A tyrosine on one strand, close to a run of three cysteines, distinguished the binding site on the target, a DnaA ATPase domain-containing protein from an unclassified Treponema. The starting design was a 65-residue minibinder with two helices.

Target sequence: MKDCTFYKDFTFENFKPSNNEIAYDTALKFAQNPQNERFCPILFYGQTGSGKTHLINAIGNYIQSSYSEVKIFYMTTESLMNEFTDSLREQTFDNFRKKYRSLDVLLLDDIQFLEKTKNLQEEILYIFDEIHRNVGQLVFTSDRPIQDFDFIDNRLMTRLLGCCCVEVK

Starting binder sequence: MLTEEERNYLENLEASRKKLEERLRKIVEDGDSSEETLEDEAYGVEAFQRNVVQTYEELREKLKR

Predicted starting complex, target first:
């Protein structure tokens, strides 16, 4: 199960928040209360190597150690795309849907790659809506803020526009 | 005085507001009143309202420091 495990070395304790205080505070506040209806989805954006992947994995490690009953999963967008494609080829798409639509929290890294696949965007839309119906949440990373995305399905874009977009430098 | 980080956070909020406004204006101009379209845009407005509240809460907490 590639990319289904958190990077255990990426914690809030070893993240240096200098110049990233809002990003750190936003991530920690969410991790400390992950099923709060008042929180919006989060997008951390920035350059490669800026600490986005560190923060999103820190959220995952914190929640998994603090809330054993919260169903949480981390993936890169490329890994999710590969799993999606494999599930269609192997005729196991029902299992894929059950896995991802039942999550309480989805941590999805590098969502700029969604621009390359219309079919996965449609599935992400349904995952997004199902998680939110169950008072869950999504956290994303990307290389740029939501307003700079092209080729995103209009319905998915509407959900993404609700993200709190925080730069990680 | 706003820090660079705080300014950027508010600029992202304004950019999202502008994008949502453009989408709503296009619906009016095109006359698209399908139930699906209206429900999607209502979802966007609600999500944006939560974003505004969360943004102000984050800034208020920083001012307490």
């Amino acid at each position: 199960m590639k990319d289904c495990t958190f990077y255990k070395d990426f914690t809030f304790e070893n993240f240096k928040p200098s110049n990233n205080e809002i990003a750190y505070d936003t991530a920690l506040k969410f991790a400390q209360n992950p099923q709060n209806e008042r929180f919006c989805p989060i997008l951390f954006y920035g350059q490669t190597g800026s600490g986005k992947t560190h923060l999103i994995n820190a959220i995952g490690n914190y929640i998994q150690s603090s809330y054993s009953e919260v169903k949480i999963f981390y993936m890169t967008t490329e890994s999710l795309m590969n799993e999606f494609t494999d599930s269609l080829r192997e005729q196991t798409f029902d299992n894929f849907r059950k896995k991802y639509r039942s999550l309480d929290v989805l941590l999805l890294d590098d969502i700029q790659f969604l621009e390359k696949t219309k079919n996965l965007q449609e599935e992400i839309l349904y995952i997004f809506d199902e998680i939110h119906r169950n008072v869950g949440q999504l956290v994303f990373t990307s290389d740029r803020p939501i307003q700079d995305f092209d080729f995103i399905d209009n319905r998915l874009m509407t959900r993404l526009l609700g993200c709190c977009c925080v730069e990680v430098k | 005085m706003l820090t660079e980080e705080e300014r950027n956070y508010l600029e992202n909020l304004e950019a999202s507001r502008k994008k949502l406004e453009e989408r709503l204006r296009k619906i009016v101009e095109d006359g698209d009143s399908s139930e699906e379209t209206l429900e999607d845009e209502a979802y966007g407005v609600e999500a944006f309202q939560r974003n505004v509240v969360q943004t102000y809460e984050e800034l208020r907490e920083k001012l307490k420091r």

All structures and binding outcomes below were computed, and none was measured. Each mutant was built on and compared with the reference, the best design up to that point. Edits always refer to the binder, and target residues are identified as such.

## Mutant 1

With Tyr9Gln/Arg23Thr/Asp30Glu/Lys62Arg, predicted binding improved greatly. The longer Glu30 reached target Asn154 with a hydrogen bond that Asp30 had lacked. Arg62 kept the lysine's contacts with target Glu21 and Ile22 and added a salt bridge to target Asp25, plausibly because its broad guanidinium group could serve two carboxylates.

Thr23 traded hydrogen bonds to target Asn154 and Thr158 for packing on Asn154 and Met157. Gln9 still lay against target Ile22 and Val166 but left Cys165. No edit could be credited alone, and all four were carried into the new reference.

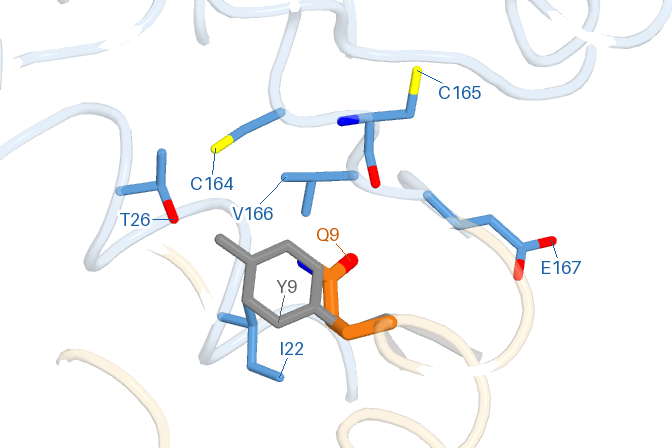
Tyr9Gln near target Ile22, Cys165 and Val166, with the old side chain gray, the new one orange and target residues blue. Here and below, any dashes link polar atoms that lie close in one sampled model; the description keeps to bonds found in a majority of the models.

## Mutant 2

Asn8Lys/Asn12Gln/Arg50Lys/Arg62Leu gave a large loss of predicted affinity. Lys8 replaced hydrogen bonds to target Tyr45 and Glu167 with a salt bridge to Glu167 alone. Gln12 still bonded to target Tyr45 and Gln147, but its packing moved from Tyr45 to Pro145. Leu62, being uncharged, forfeited both salt bridges. A new hydrogen bond from Lys50 to the backbone of target Glu37 evidently did not compensate.

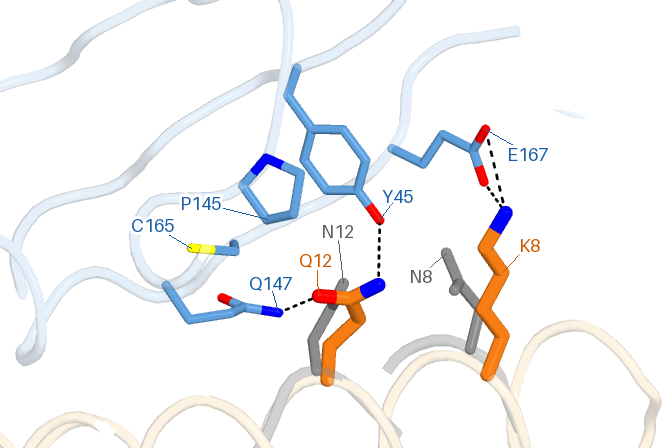
Asn12Gln and Asn8Lys beside target Tyr45, Pro145, Gln147 and Glu167.

## Mutant 3

Once Glu5Gln/Asn51Met was introduced, the binder was predicted to hold the target more loosely. Gln5 removed a close approach of like charges with target Glu21, but also lost the hydrogen bonds to the backbone of target Glu21 and Ile22. Met51, with no polar group to replace the amide, gave up a bond to the backbone of target Cys163 and packing on Cys164. The binder shifted, suggesting that these backbone bonds had helped position it.

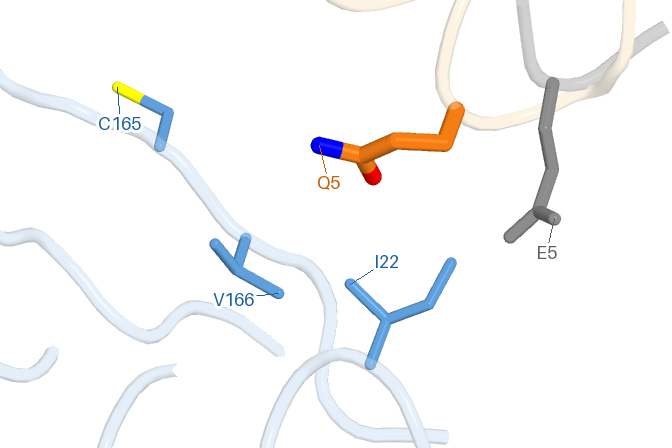
Glu5Gln near target Ile22, Cys165 and Val166, with the old binder laid onto the new pose.

## Mutant 4

For Asn12Lys/Lys26Phe, modelled binding fell far below that of the reference. No reliable complex was obtained, so the new contacts were unknown. Asn12 had hydrogen-bonded to target Tyr45 and Gln147, and Lys26 had rested on target Asn154. A long, charged lysine may have been a poor substitute for the compact amide, although Phe26 could also have contributed.

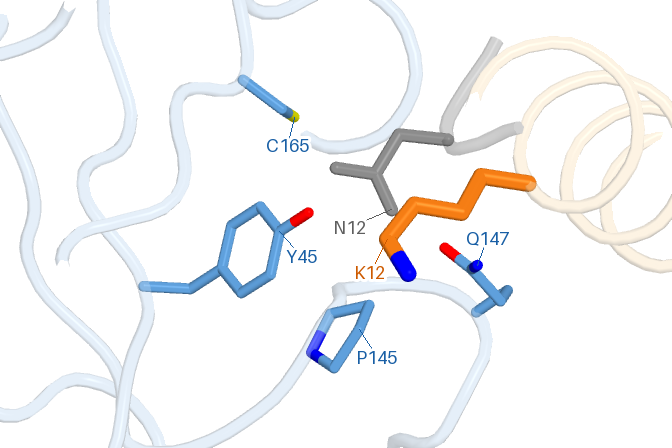
Asn12Lys beside target Tyr45, Pro145, Gln147 and Cys165.

## Mutant 5

Placed in the reference, Asn8Met/Asn12Ser/Ala15Ser/Asn51Asp sharply weakened predicted binding. The binder's position was too uncertain to assign contacts. The edits removed three asparagines that had bonded to target Tyr45, Gln147, Glu167 and the Cys163 backbone, and altered an alanine packed on target Gln147. Methionine and aspartate cannot donate a side-chain hydrogen bond as asparagine does, and serine has less reach, so several links may have failed together.

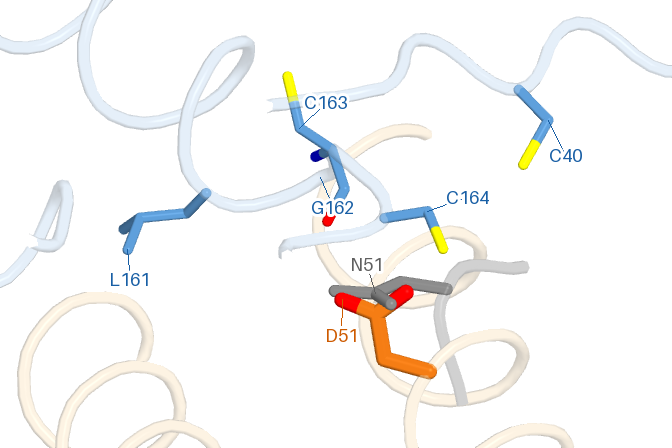
Asn51Asp near target Cys40, Gly162, Cys163 and Cys164.

## Mutant 6

Had Glu5Phe/Arg50Tyr been adopted, binding would probably have been severely compromised. The prediction settled on no dependable arrangement. Arg50 had only grazed target Cys40, whereas Glu5 had bonded to the backbone of target Glu21 and Ile22. A phenyl ring cannot reproduce those bonds, which made position 5 the likelier, though unproven, cause.

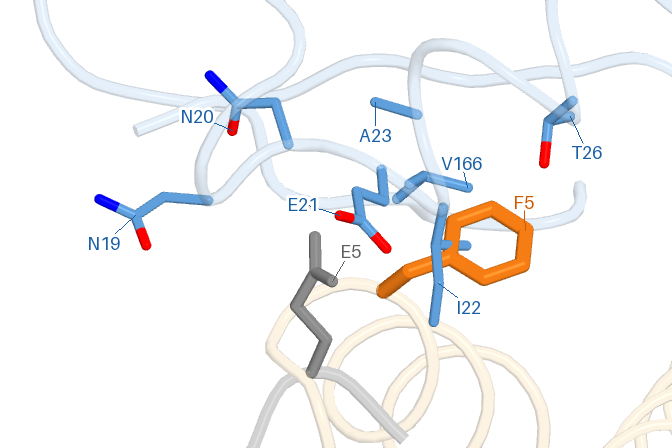
Glu5Phe near target Asn20, Glu21 and Ile22, with the mutant laid onto the earlier design's pose.

## Mutant 7

Glu5Asp/Phe48Gly produced a steep drop in predicted affinity. The shorter Asp5 left target Glu21 and Ile22 and paired with target Lys169. The binder moved, and its Asn8 lost both hydrogen bonds. Phe48 had made little contact with the target, but glycine may have destabilized the second helix or its packing against the first.

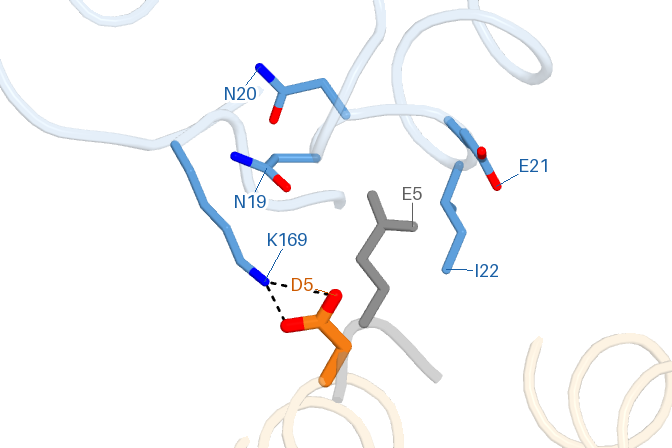
Glu5Asp near target Glu21, Ile22 and Lys169.

## Mutant 8

With Leu20Met/Glu30Trp in place, the binder was expected to bind far more loosely. Met20 kept the leucine's packing on target Leu161 and extended it to Thr158. Trp30 lost the hydrogen bond to target Asn154 and found no stable partner, while binder Asp40 lost its salt bridge to target Arg155. The extra nonpolar contact apparently did not offset these polar losses.

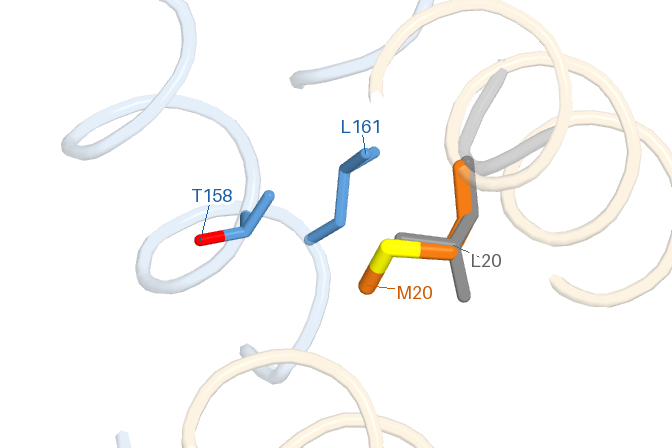
Leu20Met beside target Thr158 and Leu161.

## Mutant 9

Modelled binding of Glu5Asp/Ser16Phe/Arg50Leu/Arg62Leu was weaker than that of the reference. Asp5 again exchanged its backbone bonds for a salt bridge to target Lys169, and now lay near the like-charged target Glu167. Phe16 replaced a hydrogen bond to target Gln147 with packing on Leu161 and Gly162. Neither new leucine engaged the target steadily, so the salt bridges at position 62 were gone. The binder shifted, perhaps because both ends of its chain had lost anchoring contacts.

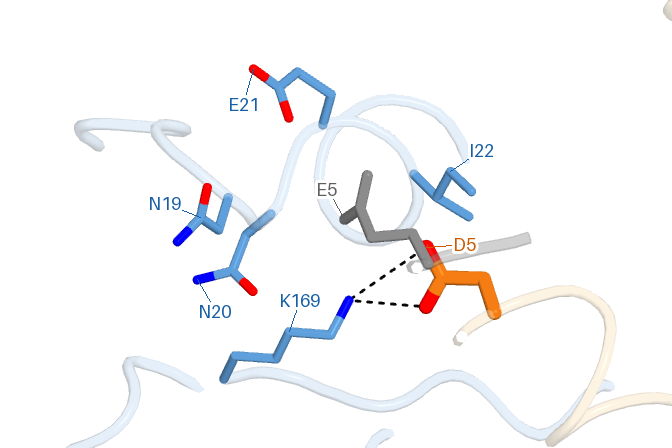
Glu5Asp with target Asn20, Glu21, Ile22 and Lys169.

## Mutant 10

Introducing Glu5Leu/Asp40Tyr/Ala47Asn/Asn51His shifted predicted binding strongly for the worse. No trustworthy complex emerged. Tyr40 removed the charge that had paired with target Arg155 and Arg159, and the edits at positions 5 and 51 replaced both residues' backbone-bonding side chains. Ala47 had made only marginal contact with target Thr158 and Gly162. The individual effects could not be separated.

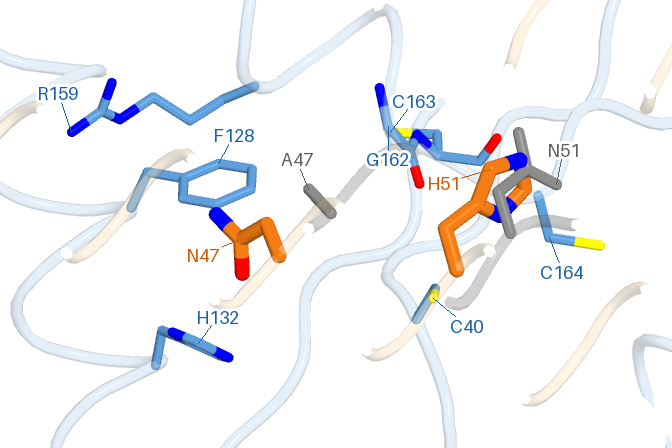
Asn51His and Ala47Asn near target Phe128, Arg159, Gly162 and Cys163.

## Mutant 11

If Asn12Arg/Tyr43Glu had been retained, binding would probably have been much poorer. Arg12 lay against target Tyr45 and Pro145 but made neither of the asparagine's hydrogen bonds, and neighboring Asn8 lost both of its own. Glu43 lost the tyrosine's bond to target His132 and packed on target Arg159 without forming a salt bridge. Proximity to an opposite charge thus did not ensure pairing.

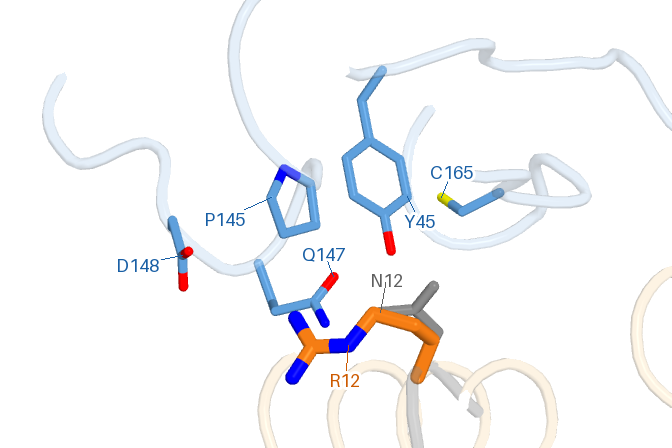
Asn12Arg beside target Tyr45, Pro145 and Gln147.

## Mutant 12

Asp32Gly/Arg62Leu lowered predicted affinity. Leu62 preserved packing on target Ile22 but lost the salt bridges to target Glu21 and Asp25. Position 32, in the binder's loop, had no steady target contact before or after. The missing positive charge was therefore the simplest explanation, consistent with mutants 2 and 9, although greater loop flexibility was not excluded.

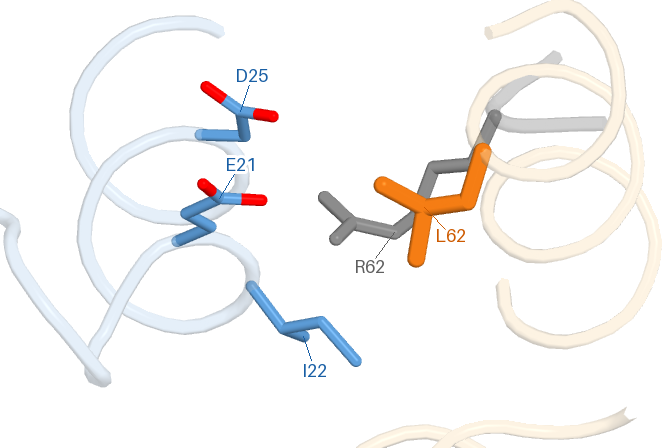
Arg62Leu beside target Glu21, Ile22 and Asp25.

## Mutant 13

Once Ala47Leu/Gln54Phe was made, the binder was predicted to bind more tightly. Leu47 reached target Phe128 and Arg159, which the small alanine had not packed against. Phe54 gave up a hydrogen bond to the backbone of target Cys40, but kept the packing on target Phe39, Cys40 and Cys164 and added Thr26 and Lys29.

Both larger side chains probably buried more nonpolar surface, including the aliphatic stems of arginine and lysine. Their shares of the gain were not resolved, and both were carried into the new reference.

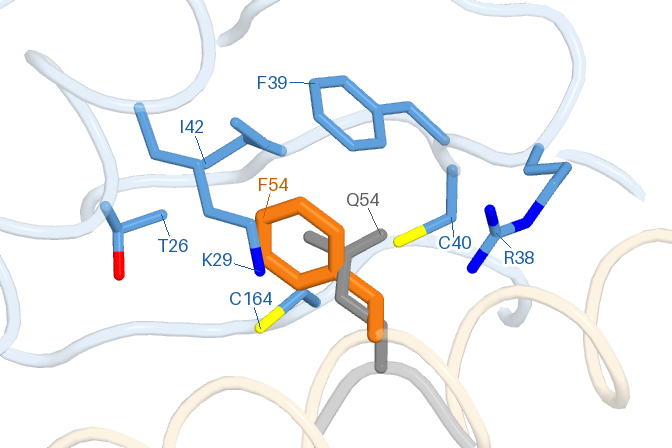
Gln54Phe among target Thr26, Lys29, Phe39, Cys40 and Cys164.

## Mutant 14

For Phe48Val/Asn51Val, computed binding was far weaker than for the new reference. Val51 retained packing on target Cys40, Gly162 and Cys164 but could not bond to the Cys163 backbone. Val48 gained contact with target Leu161. The lost bond may have outweighed that gain, and two beta-branched residues may also have strained the helix.

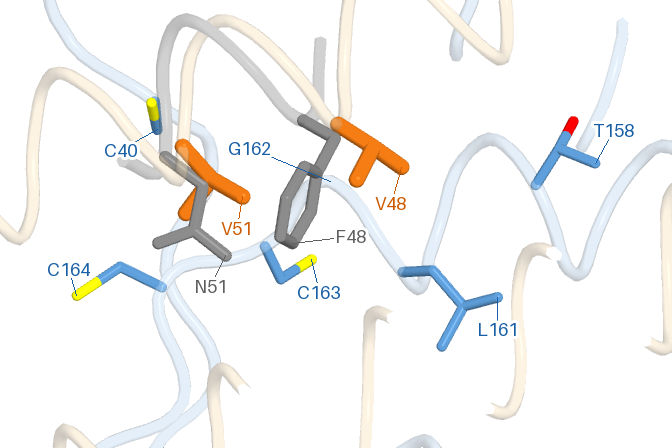
Asn51Val and Phe48Val near target Cys40, Leu161, Gly162 and Cys163.

## Mutant 15

Added to the reference, Lys19Phe/Glu21Val moved predicted binding unfavorably. Phe19 kept the lysine's packing on target Gln147 and Leu161 and added Met157, while binder position 21 remained without a steady partner. However, binder Asn8 lost its bond to target Tyr45, and Asn12 its bond to target Gln147. The ring may have disturbed this nearby polar network.

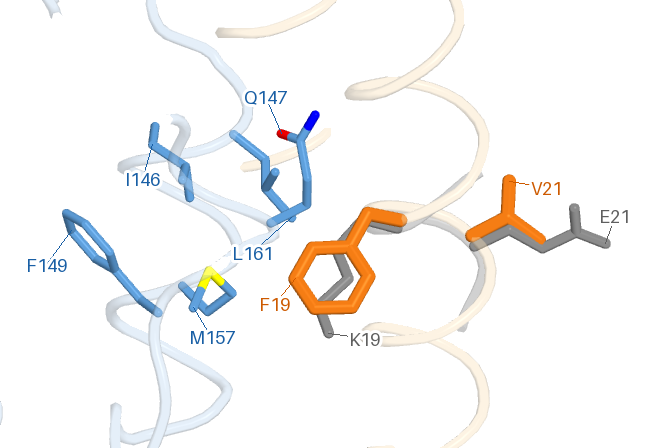
Lys19Phe and Glu21Val, shown with target Gln147, Met157 and Leu161.

## Mutant 16

With Lys19Gln/Phe54Leu/Glu57Asp/Glu61Asp, binding would probably have been impaired. Leu54 covered only target Phe39 and Cys40, losing Thr26, Lys29 and Cys164. Asp57 no longer paired with target Arg38, presumably because it was one methylene too short. Gln19 and Asp61 largely reproduced the earlier contacts, which pointed to reduced reach at positions 54 and 57.

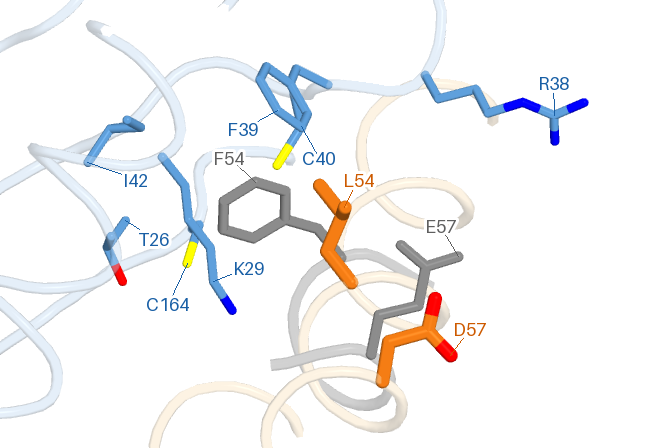
Phe54Leu and Glu57Asp near target Thr26, Lys29, Arg38, Phe39 and Cys40.

## Mutant 17

Asn12Ile/Thr23Gln/Gly44His/Phe54Asp caused a large loss of predicted affinity, and the binder could not be placed with confidence. Ile12 had no side-chain means of bonding to target Tyr45, Gln147 or the Cys165 backbone, and Asp54 put a charge where an aromatic ring had packed. Gln23 and His44 added bulk near target Met157 and Thr158, respectively. Any of these changes could have contributed.

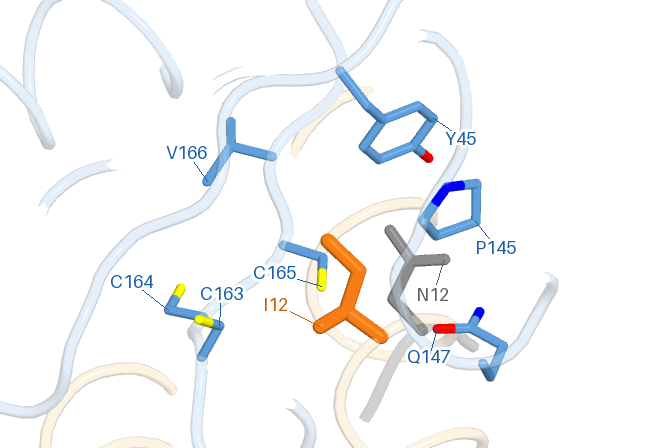
Asn12Ile near target Tyr45, Gln147 and Cys165, with the mutant laid onto the earlier design's pose.

## Mutant 18

Once Leu20Phe/Arg65Leu was introduced, the binder was expected to bind less tightly. Phe20 packed on the same target residues as the leucine, Thr158 and Leu161, so its added bulk brought no new partner. Leu65 lost the terminal salt bridge to target Asp25, and binder Asn12 lost contact with target Cys165. Either the missing charge or an adjustment around the ring could have explained the decline.

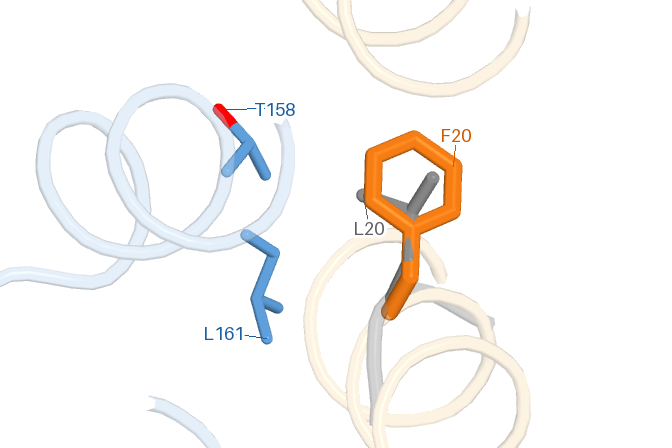
Leu20Phe beside target Thr158 and Leu161.

## Mutant 19

Predicted binding of Ala15Gln/Ser16Phe/Asn51Tyr/Glu58Pro fell far short of the reference. No credible complex was found. Larger side chains replaced the small Ala15 and Ser16 against target Gln147, and Asn51 against target Gly162 to Cys164, so crowding was plausible. Pro58 removed a side chain that had hydrogen-bonded to target Thr26 and probably distorted the second helix.

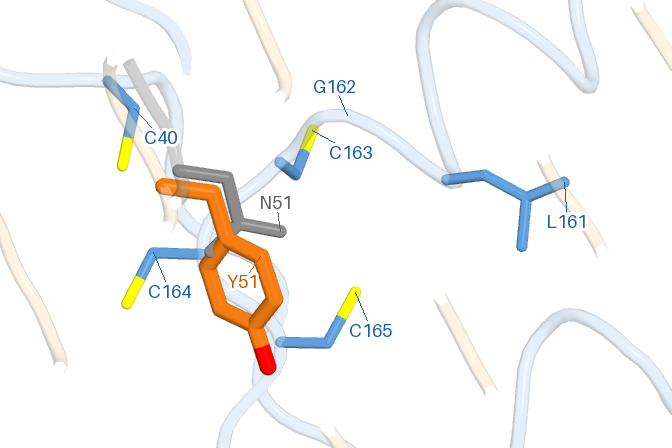
Asn51Tyr near target Cys40, Gly162, Cys163 and Cys164.

## What the predictions favored

The best design was mutant 13, which carried Tyr9Gln/Arg23Thr/Asp30Glu/Ala47Leu/Gln54Phe/Lys62Arg. Its interface was modelled with confidence, and its predicted binding far exceeded that of the starting design.

Final binder sequence: MLTEEERNQLENLEASRKKLEETLRKIVEEGDSSEETLEDEAYGVELFQRNVVFTYEELRERLKR

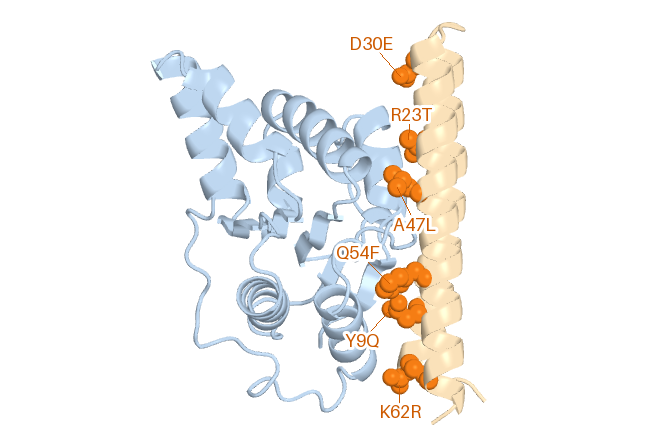
The final complex, with the target pale blue, the binder pale orange and side chains that differ from the start as orange spheres.

Because edits always came in groups, the preferences at individual positions remained inferences. The predictions favored compact amides at binder positions 8 and 12, bonding to target Tyr45, Gln147 and Glu167, and at position 51, bonding to the target Cys163 backbone. Glutamate was preferred at position 5, against the target Glu21 backbone, and at position 30, against target Asn154. Every mutant that replaced one of these five residues was predicted to bind more weakly.

Nonpolar bulk was favored at binder positions 47 and 54, with leucine against target Phe128 and Arg159 and phenylalanine spanning target Thr26, Lys29, Phe39, Cys40 and Cys164. Complementary charges completed the interface: binder Arg62 and Arg65 faced the acidic patch of target Glu21 and Asp25, Glu36 and Asp40 faced the target Arg155 and Arg159 pair, and Glu57 faced target Arg38.

The predictions argued against shortening or neutralizing side chains that reached polar partners, adding aromatic rings at binder positions 16, 19, 20 or 30, and introducing glycine or proline into the second helix.